# Mutating an antibody Fv against an apolipoprotein(a) kringle domain

The binder covers a patch of a human apolipoprotein(a) kringle domain built mostly from loops, where charged and polar side chains lie beside aromatic residues from the strands.

Target sequence: ECYHGNGQSYRGTYSTTVTGRTCQAWSSMTPHSHSRTPEYYPNAGLIMNYCRNPDAVAAPYCYTRDPGVRWEYCNLTQC

Starting antibody Fv: VH: QVQLVQSGAEVKKPGASVKVSCKAFGYTFTRADMHWVRQAPGQGLEWVGWIIPGAGKTNYAQKFQGRVTMTRDTSISTAYMELSRLRSDDTAVYYCAREKFMEEALDIWGQGTMVTVSS VL: DIQMTQSPSSVSASVGDRVTIACRASESISSVFNWYQQRPGKAPQLLIYAASKLQSGVPSRFSGSGSGTDFTLTINSLQPEDFATYYCQQSSGYSTTFGGGTKLEIK

The predicted pose of the binder on its target:
């Protein structure tokens, strides 16, 4: 899978970071609390734990399930 | 050139309302939460609340519930904070501050707007 | 609301000194913890986020540590520009609380 531009429009189902970590679900506050939830960002496609770019940063990212690593970019390439 | 530019100082009488504006430059306004923080003369920082500009969702500190309203106009990248039923102890500098993407920290602050409430 | 208690409320120190500022939360926090610097007459500036990460442009003489209820900011080898007020903050993504501040003054 790949993403276009900075991945703001990415709606695929990839859920793994560049270091192989599993993404935390966007509706979950565990292990990392945050405000990037489907309730607060309803148009950002924040479904399950899929890689997304609600912040318009460089690429799709997620919060990780590793309590020691808050977030990482996802292991996706630009189209 | 990410910056937040606030409206000018205000002098108000007790019982009045004030509305402070905060215009964002250099980033996508709808992609970062906007906080409001105040500071009375010689005092510390006090969180007032936040707005999520994309959805318009707000959350206010308990102390300000019922007196504060936060809004935005996404077409001009501007957030607003309105505080009603002003008292002398609302005299403070009011700051807007942008949340750092993904980090829950306030990385860009406006210059502050002094609101003076006196009879 | 989680209350944040900073100590000391003020400290006098000399250029070159090491200073430690403490912040205690009223209950254990799993939320994000940050430090801000405010010079007189200026808006606050983010100094440290996520307890220990330096914001871009912040000198390495600043460091932060802690977890749970106890957090510290350390300034090694104070410089003249470091005389300011320092605020801690916790943020849960839903609400935030600042400490009362620590004023660092030149001795």

All structures and binding effects described here come from computation, and none has been measured. Numbering is sequential along each chain rather than by an antibody scheme. Binder residues are labelled heavy or light, and all others belong to the target. Each round mutates the incumbent, the best design so far.

## Round 1: heavy R31K

Heavy Arg31, in CDR-H1, lies against target Pro54, Asp55 and Ala56 and hydrogen-bonds to the Pro54 backbone. With R31K, predicted binding holds steady, and the incumbent stays.

Lysine keeps only the Ala56 contact, which suggests that arginine's other contacts add little net benefit.

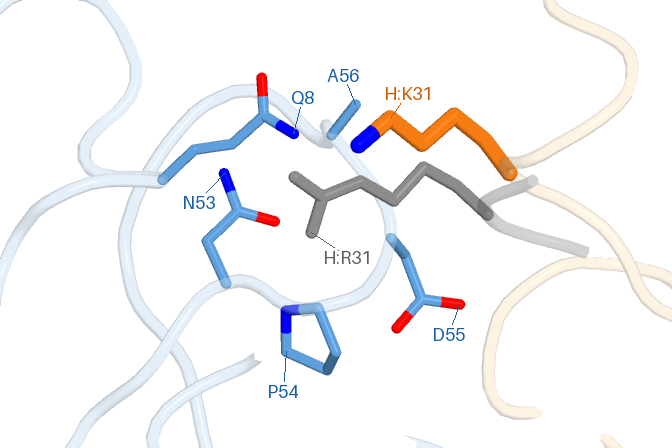
Heavy R31K beside target Pro54, Asp55 and Ala56, with the old side chain gray, the new one orange and target residues blue. Only one of the repeated predictions is pictured each time, with dashes for its possible hydrogen bonds; only those that persist from model to model count as bonds in the text.

## Round 2: heavy E103Y

Heavy Glu103, in CDR-H3, rests on target Trp71 and hydrogen-bonds to it. When E103Y is applied, binding is expected to weaken, so the mutation is dropped.

No reliable bound arrangement emerges, leaving the cause open. Tyrosine may fit poorly among its present neighbours.

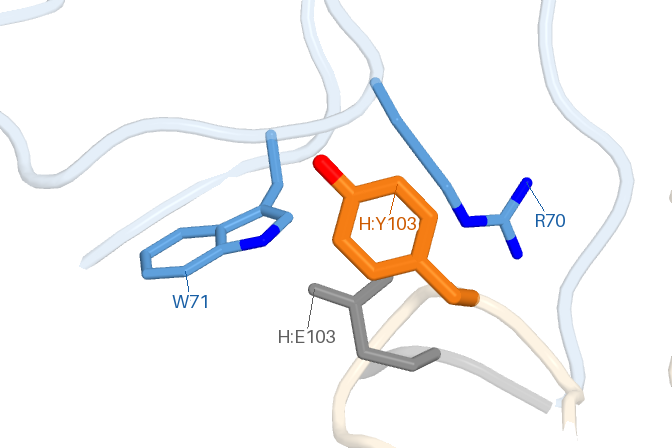
Heavy E103Y near target Arg70 and Trp71.

## Round 3: heavy E99T/M102F/E103L

In CDR-H3, heavy Glu99 forms a salt bridge with target Arg36, and heavy Glu103 bonds to Trp71. Heavy Met102 nestles against Val57, Tyr61 and Trp71, its backbone bonding to Arg70. The predicted consequence of E99T/M102F/E103L for complex formation is little difference, and the incumbent remains.

The binder sits differently. Threonine makes no lasting contact, phenylalanine covers the same three residues as methionine, and leucine leans on Trp71. Nonpolar contact may offset the lost polar bonds.

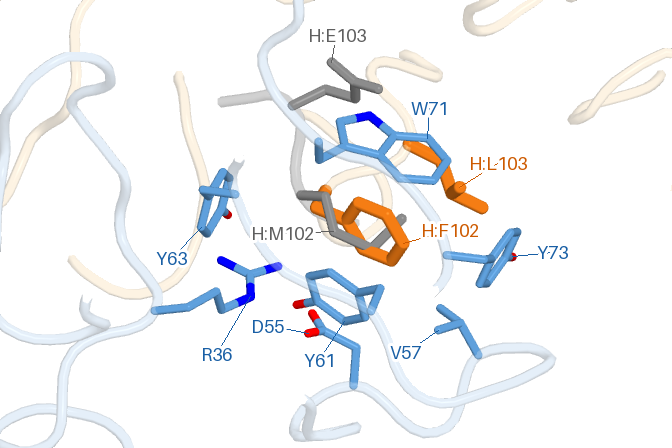
Heavy M102F/E103L among target Val57, Tyr61 and Trp71.

## Round 4: heavy K57L/E99N/M102H

Heavy Lys57, in CDR-H2, pairs with target Glu39 and touches Tyr40. Heavy Glu99 pairs with Arg36, and heavy Met102 covers Val57, Tyr61 and Trp71. With K57L/E99N/M102H, modelled binding stays level, and nothing is carried forward.

Leucine retains Tyr40, while asparagine only grazes Ser35 and Arg36. Histidine keeps methionine's partners, reaches Tyr63 and hydrogen-bonds to Asp55, perhaps compensating for the lost salt bridges.

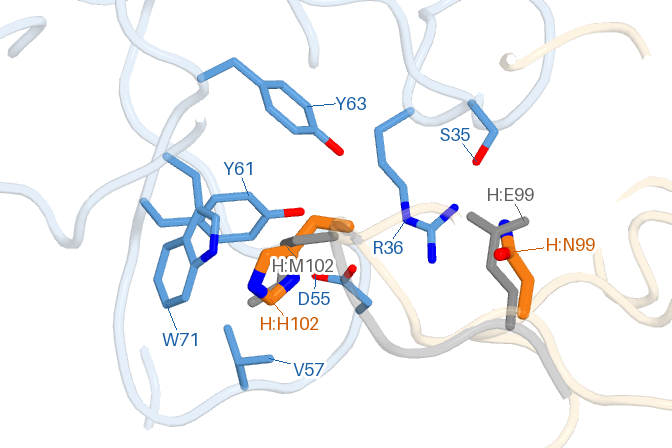
Heavy E99N/M102H with target Arg36, Asp55, Tyr61 and Trp71.

## Round 5: heavy I52Y/K57A/M102N

Heavy Ile52, in CDR-H2, sits against target Tyr40 and Tyr41. Heavy Lys57 meets Glu39 and Tyr40, and heavy Met102 occupies the aromatic patch around Trp71. When I52Y/K57A/M102N is applied, the predicted hold on the target weakens, and the set is discarded.

The binder cannot be placed with confidence. Crowding by tyrosine or lost nonpolar contact at the shortened side chains could be responsible, but the effects cannot be separated.

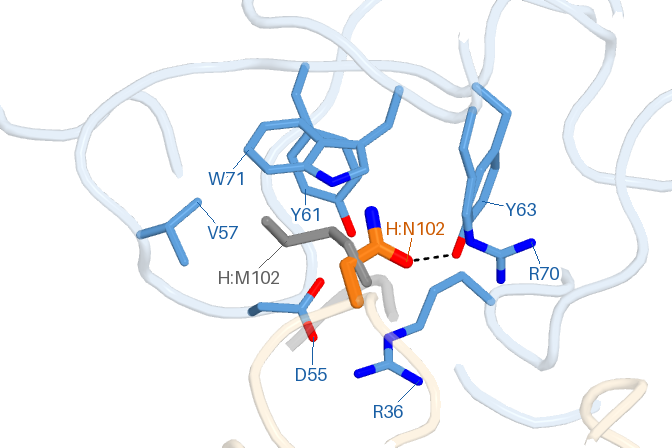
Heavy M102N facing target Val57, Tyr61 and Trp71.

## Round 6: heavy M102K

Heavy Met102, lying on target Val57, Tyr61 and Trp71, now changes alone. M102K makes no appreciable difference to computed complex formation, so methionine stays.

In a shifted pose, lysine touches Tyr61 and Trp71 and forms a salt bridge with Asp55. It also approaches the positive Arg36, and that repulsion may cancel the benefit.

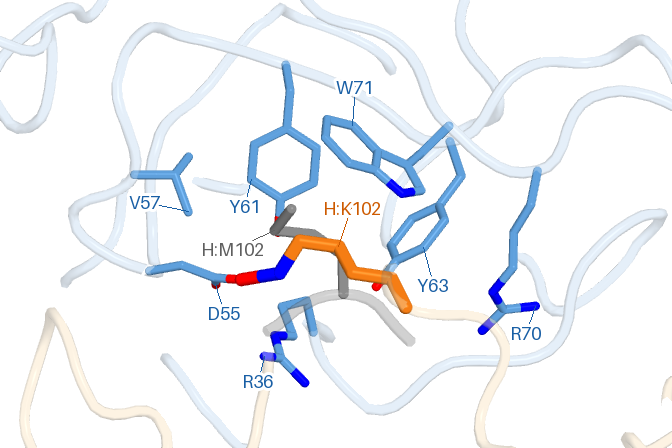
Heavy M102K with target Arg36, Asp55, Tyr61 and Trp71.

## Round 7: light Y94N

Light Tyr94, in CDR-L3, contacts target Met29 and Tyr40. With Y94N, predicted binding is essentially unchanged, and the incumbent stands.

Asparagine hydrogen-bonds to Tyr40 while several heavy-chain contacts rearrange. The aromatic ring appears dispensable.

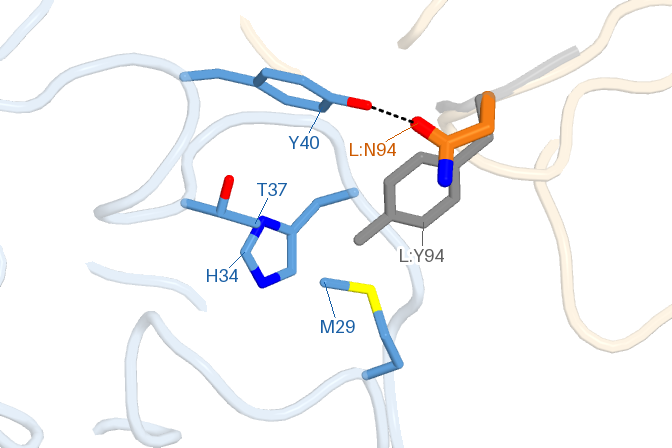
Light Y94N near target Met29 and Tyr40.

## Round 8: heavy I52Y/E103W

Heavy Ile52 touches target Tyr40 and Tyr41, and heavy Glu103 bonds to Trp71. When I52Y/E103W is applied, affinity is expected to fall, and neither mutation is kept.

No dependable pose is found. Both replacements add bulk, and I52Y also featured in round 5, making it a suspect without isolating it.

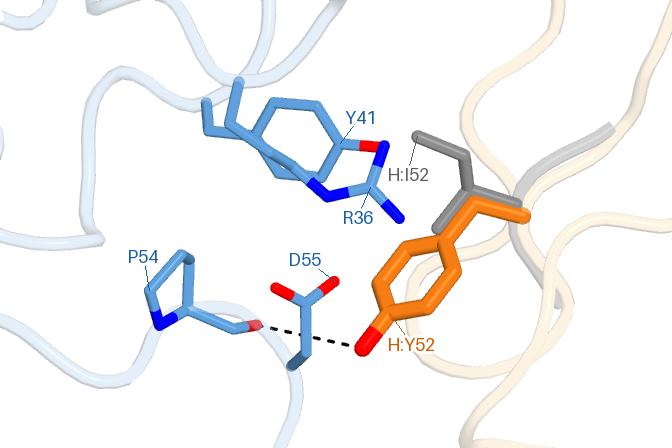
Heavy I52Y near target Arg36, Tyr41 and Asp55, with the old binder overlaid on the new pose.

## Round 9: heavy A55S/F101S and light Y94L

Heavy Ala55, in CDR-H2, just brushes target Tyr40 and Pro42. Heavy Phe101, in CDR-H3, covers Asp55 and Val57, and light Tyr94 meets Met29 and Tyr40. The predicted consequence for complex formation is a large gain, and this design becomes the incumbent.

Heavy Ser55 hydrogen-bonds to the Tyr40 backbone, heavy Ser101 still touches Asp55, and light Leu94 rests on Tyr40. Light Val32 reaches Arg70, while heavy Lys57 loses its salt bridge. The added hydrogen bond and two smaller side chains may let the loops seat better, though no mutation can take individual credit.

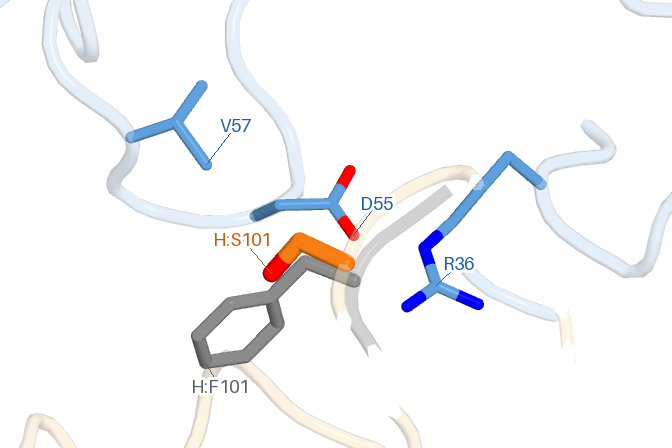
Heavy F101S beside target Arg36, Asp55 and Val57.

## Round 10: heavy R31N

Heavy Arg31 now spans target Gln8, Pro54, Asp55 and Ala56, bonding to the backbones of Asn53 and Pro54. With R31N, predicted binding improves, and the mutation joins the incumbent.

Asparagine touches only Ala56, and the light Ser30 backbone gains a bond to Ser33. The local contacts do not explain the improvement, since lysine made the same lone contact in round 1 without benefit.

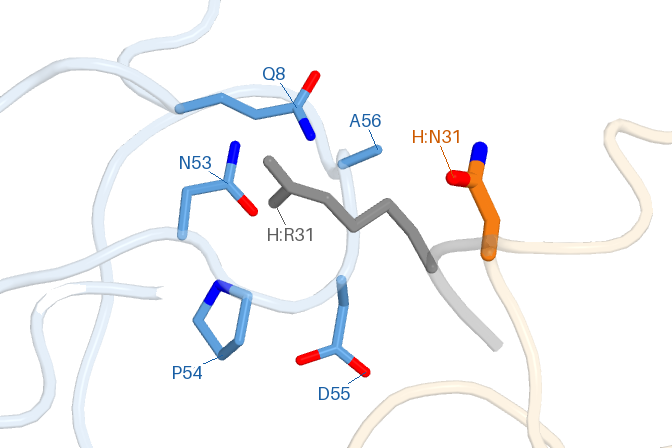
Heavy R31N near target Gln8, Asn53, Pro54 and Ala56.

## Round 11: light S30D/S92P

Light Ser30, in CDR-L1, and light Ser92, in CDR-L3, both hydrogen-bond through their backbones to target Ser33, and the latter also bonds to the His34 backbone. When S30D/S92P is applied, modelled binding weakens, so both serines stay.

Aspartate touches His32 and bonds to Ser33, but proline scarcely reaches Ser33. Proline lacks an amide hydrogen and restricts the backbone, so the bonds lost there may outweigh those gained elsewhere.

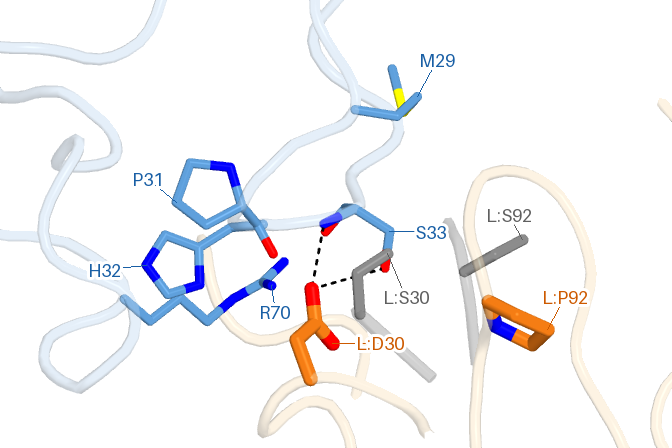
Light S30D/S92P alongside target His32 and Ser33.

## Round 12: heavy M102I/E103Y

Heavy Met102 contacts target Asp55, Val57, Tyr61 and Trp71, with a backbone bond to Arg70, while heavy Glu103 bonds to Trp71. For complex formation, M102I/E103Y brings a predicted gain, and both mutations are carried forward.

Isoleucine covers Val57, Tyr61 and Trp71, and tyrosine lies against Trp71. Heavy Ser101 and light Gly93 gain bonds to the backbones of Asp55 and Ser35, respectively, while light Ser30 releases Ser33. E103Y alone fared worse in round 2, so its effect probably depends on the adjacent isoleucine or the mutations adopted since.

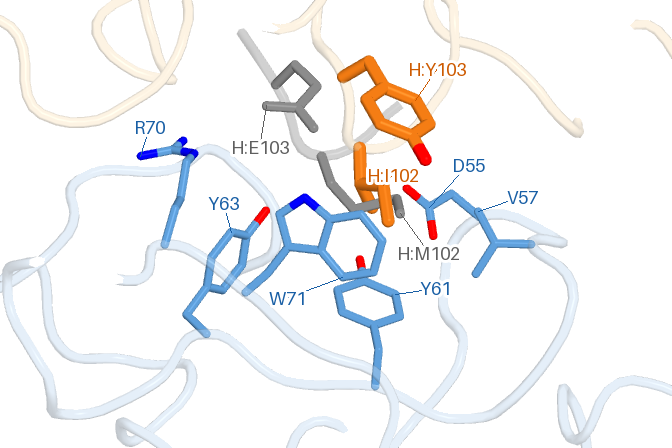
Heavy M102I/E103Y with target Val57, Tyr61 and Trp71.

## Round 13: heavy D33Y/I102D/Y103I

Heavy Asp33, in CDR-H1, forms a salt bridge with target Arg36 and a hydrogen bond with Tyr41. Heavy Ile102 and heavy Tyr103 cover the Trp71 patch. With D33Y/I102D/Y103I, predicted binding weakens sharply, and the incumbent is retained.

No trustworthy pose results. Removing the charge facing Arg36 and placing a carboxylate against a largely nonpolar patch are both plausible costs.

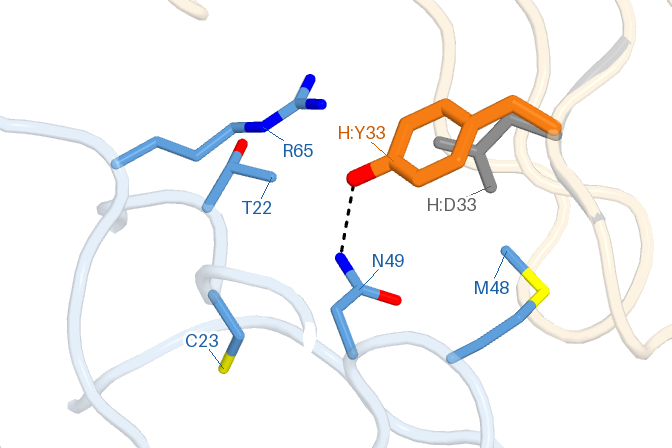
Heavy D33Y near target Thr22, Met48 and Arg65, with the old binder overlaid on the new pose.

## Round 14: heavy E104Q and light S31W

Heavy Glu104, in CDR-H3, forms a salt bridge with target Arg70, which light Ser31, in CDR-L1, only skims. When both mutations are applied, binding is expected to persist about unchanged, and neither is adopted.

Glutamine merely brushes Arg36, tryptophan lies against Arg70, and heavy Ile102 loses Val57. The ring's contact with arginine may substitute for the salt bridge.

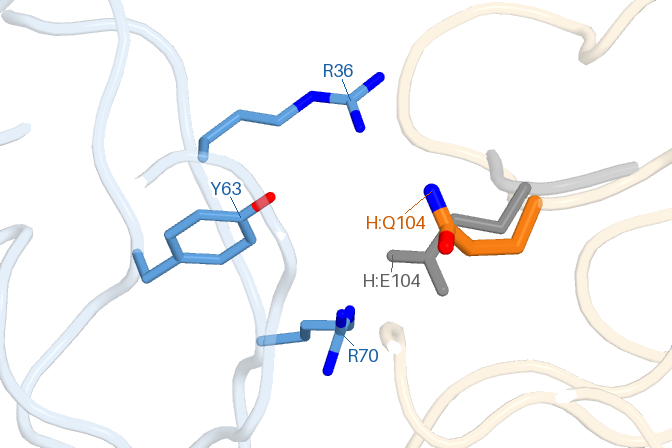
Heavy E104Q near target Arg36, Tyr63 and Arg70.

## The resulting design

The best design is that of round 12, carrying heavy R31N/A55S/F101S/M102I/E103Y and light Y94L. Its predicted binding is far better than that of the start, with moderate confidence in the modelled interface.

Final sequence: VH: QVQLVQSGAEVKKPGASVKVSCKAFGYTFTNADMHWVRQAPGQGLEWVGWIIPGSGKTNYAQKFQGRVTMTRDTSISTAYMELSRLRSDDTAVYYCAREKSIYEALDIWGQGTMVTVSS VL: DIQMTQSPSSVSASVGDRVTIACRASESISSVFNWYQQRPGKAPQLLIYAASKLQSGVPSRFSGSGSGTDFTLTINSLQPEDFATYYCQQSSGLSTTFGGGTKLEIK

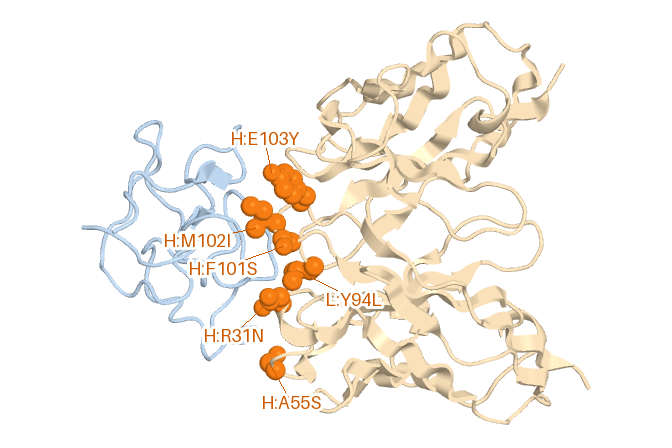
The whole final complex, with the target pale blue, the binder pale orange and side chains that differ from the start as orange spheres.

## What this target wants

The predictions favor nonpolar cover over target Val57, Tyr61 and Trp71, best supplied by heavy Ile102 together with heavy Tyr103. Heavy position 102 also tolerates methionine, phenylalanine, histidine and lysine, whereas asparagine and aspartate appear only in losing combinations.

The favored design sets heavy Asp33 and heavy Glu99 against target Arg36, and heavy Glu104 against Arg70, although either glutamate can be replaced alongside other mutations. Target Tyr40 is met by the nonpolar heavy Trp50 and heavy Ile52, with the heavy Ser55 hydroxyl bonding to its backbone. Asparagine is preferred at heavy position 31, and the compact heavy Ser101 and light Leu94 are favored as a group with heavy Ser55.

The predictions discourage combinations that put tyrosine at heavy position 33 or 52, or proline at light position 92, where the backbone bonds to the target. They also favor judging neighbouring mutations together, since the same tyrosine at heavy position 103 loses in one setting and belongs to the best design in another.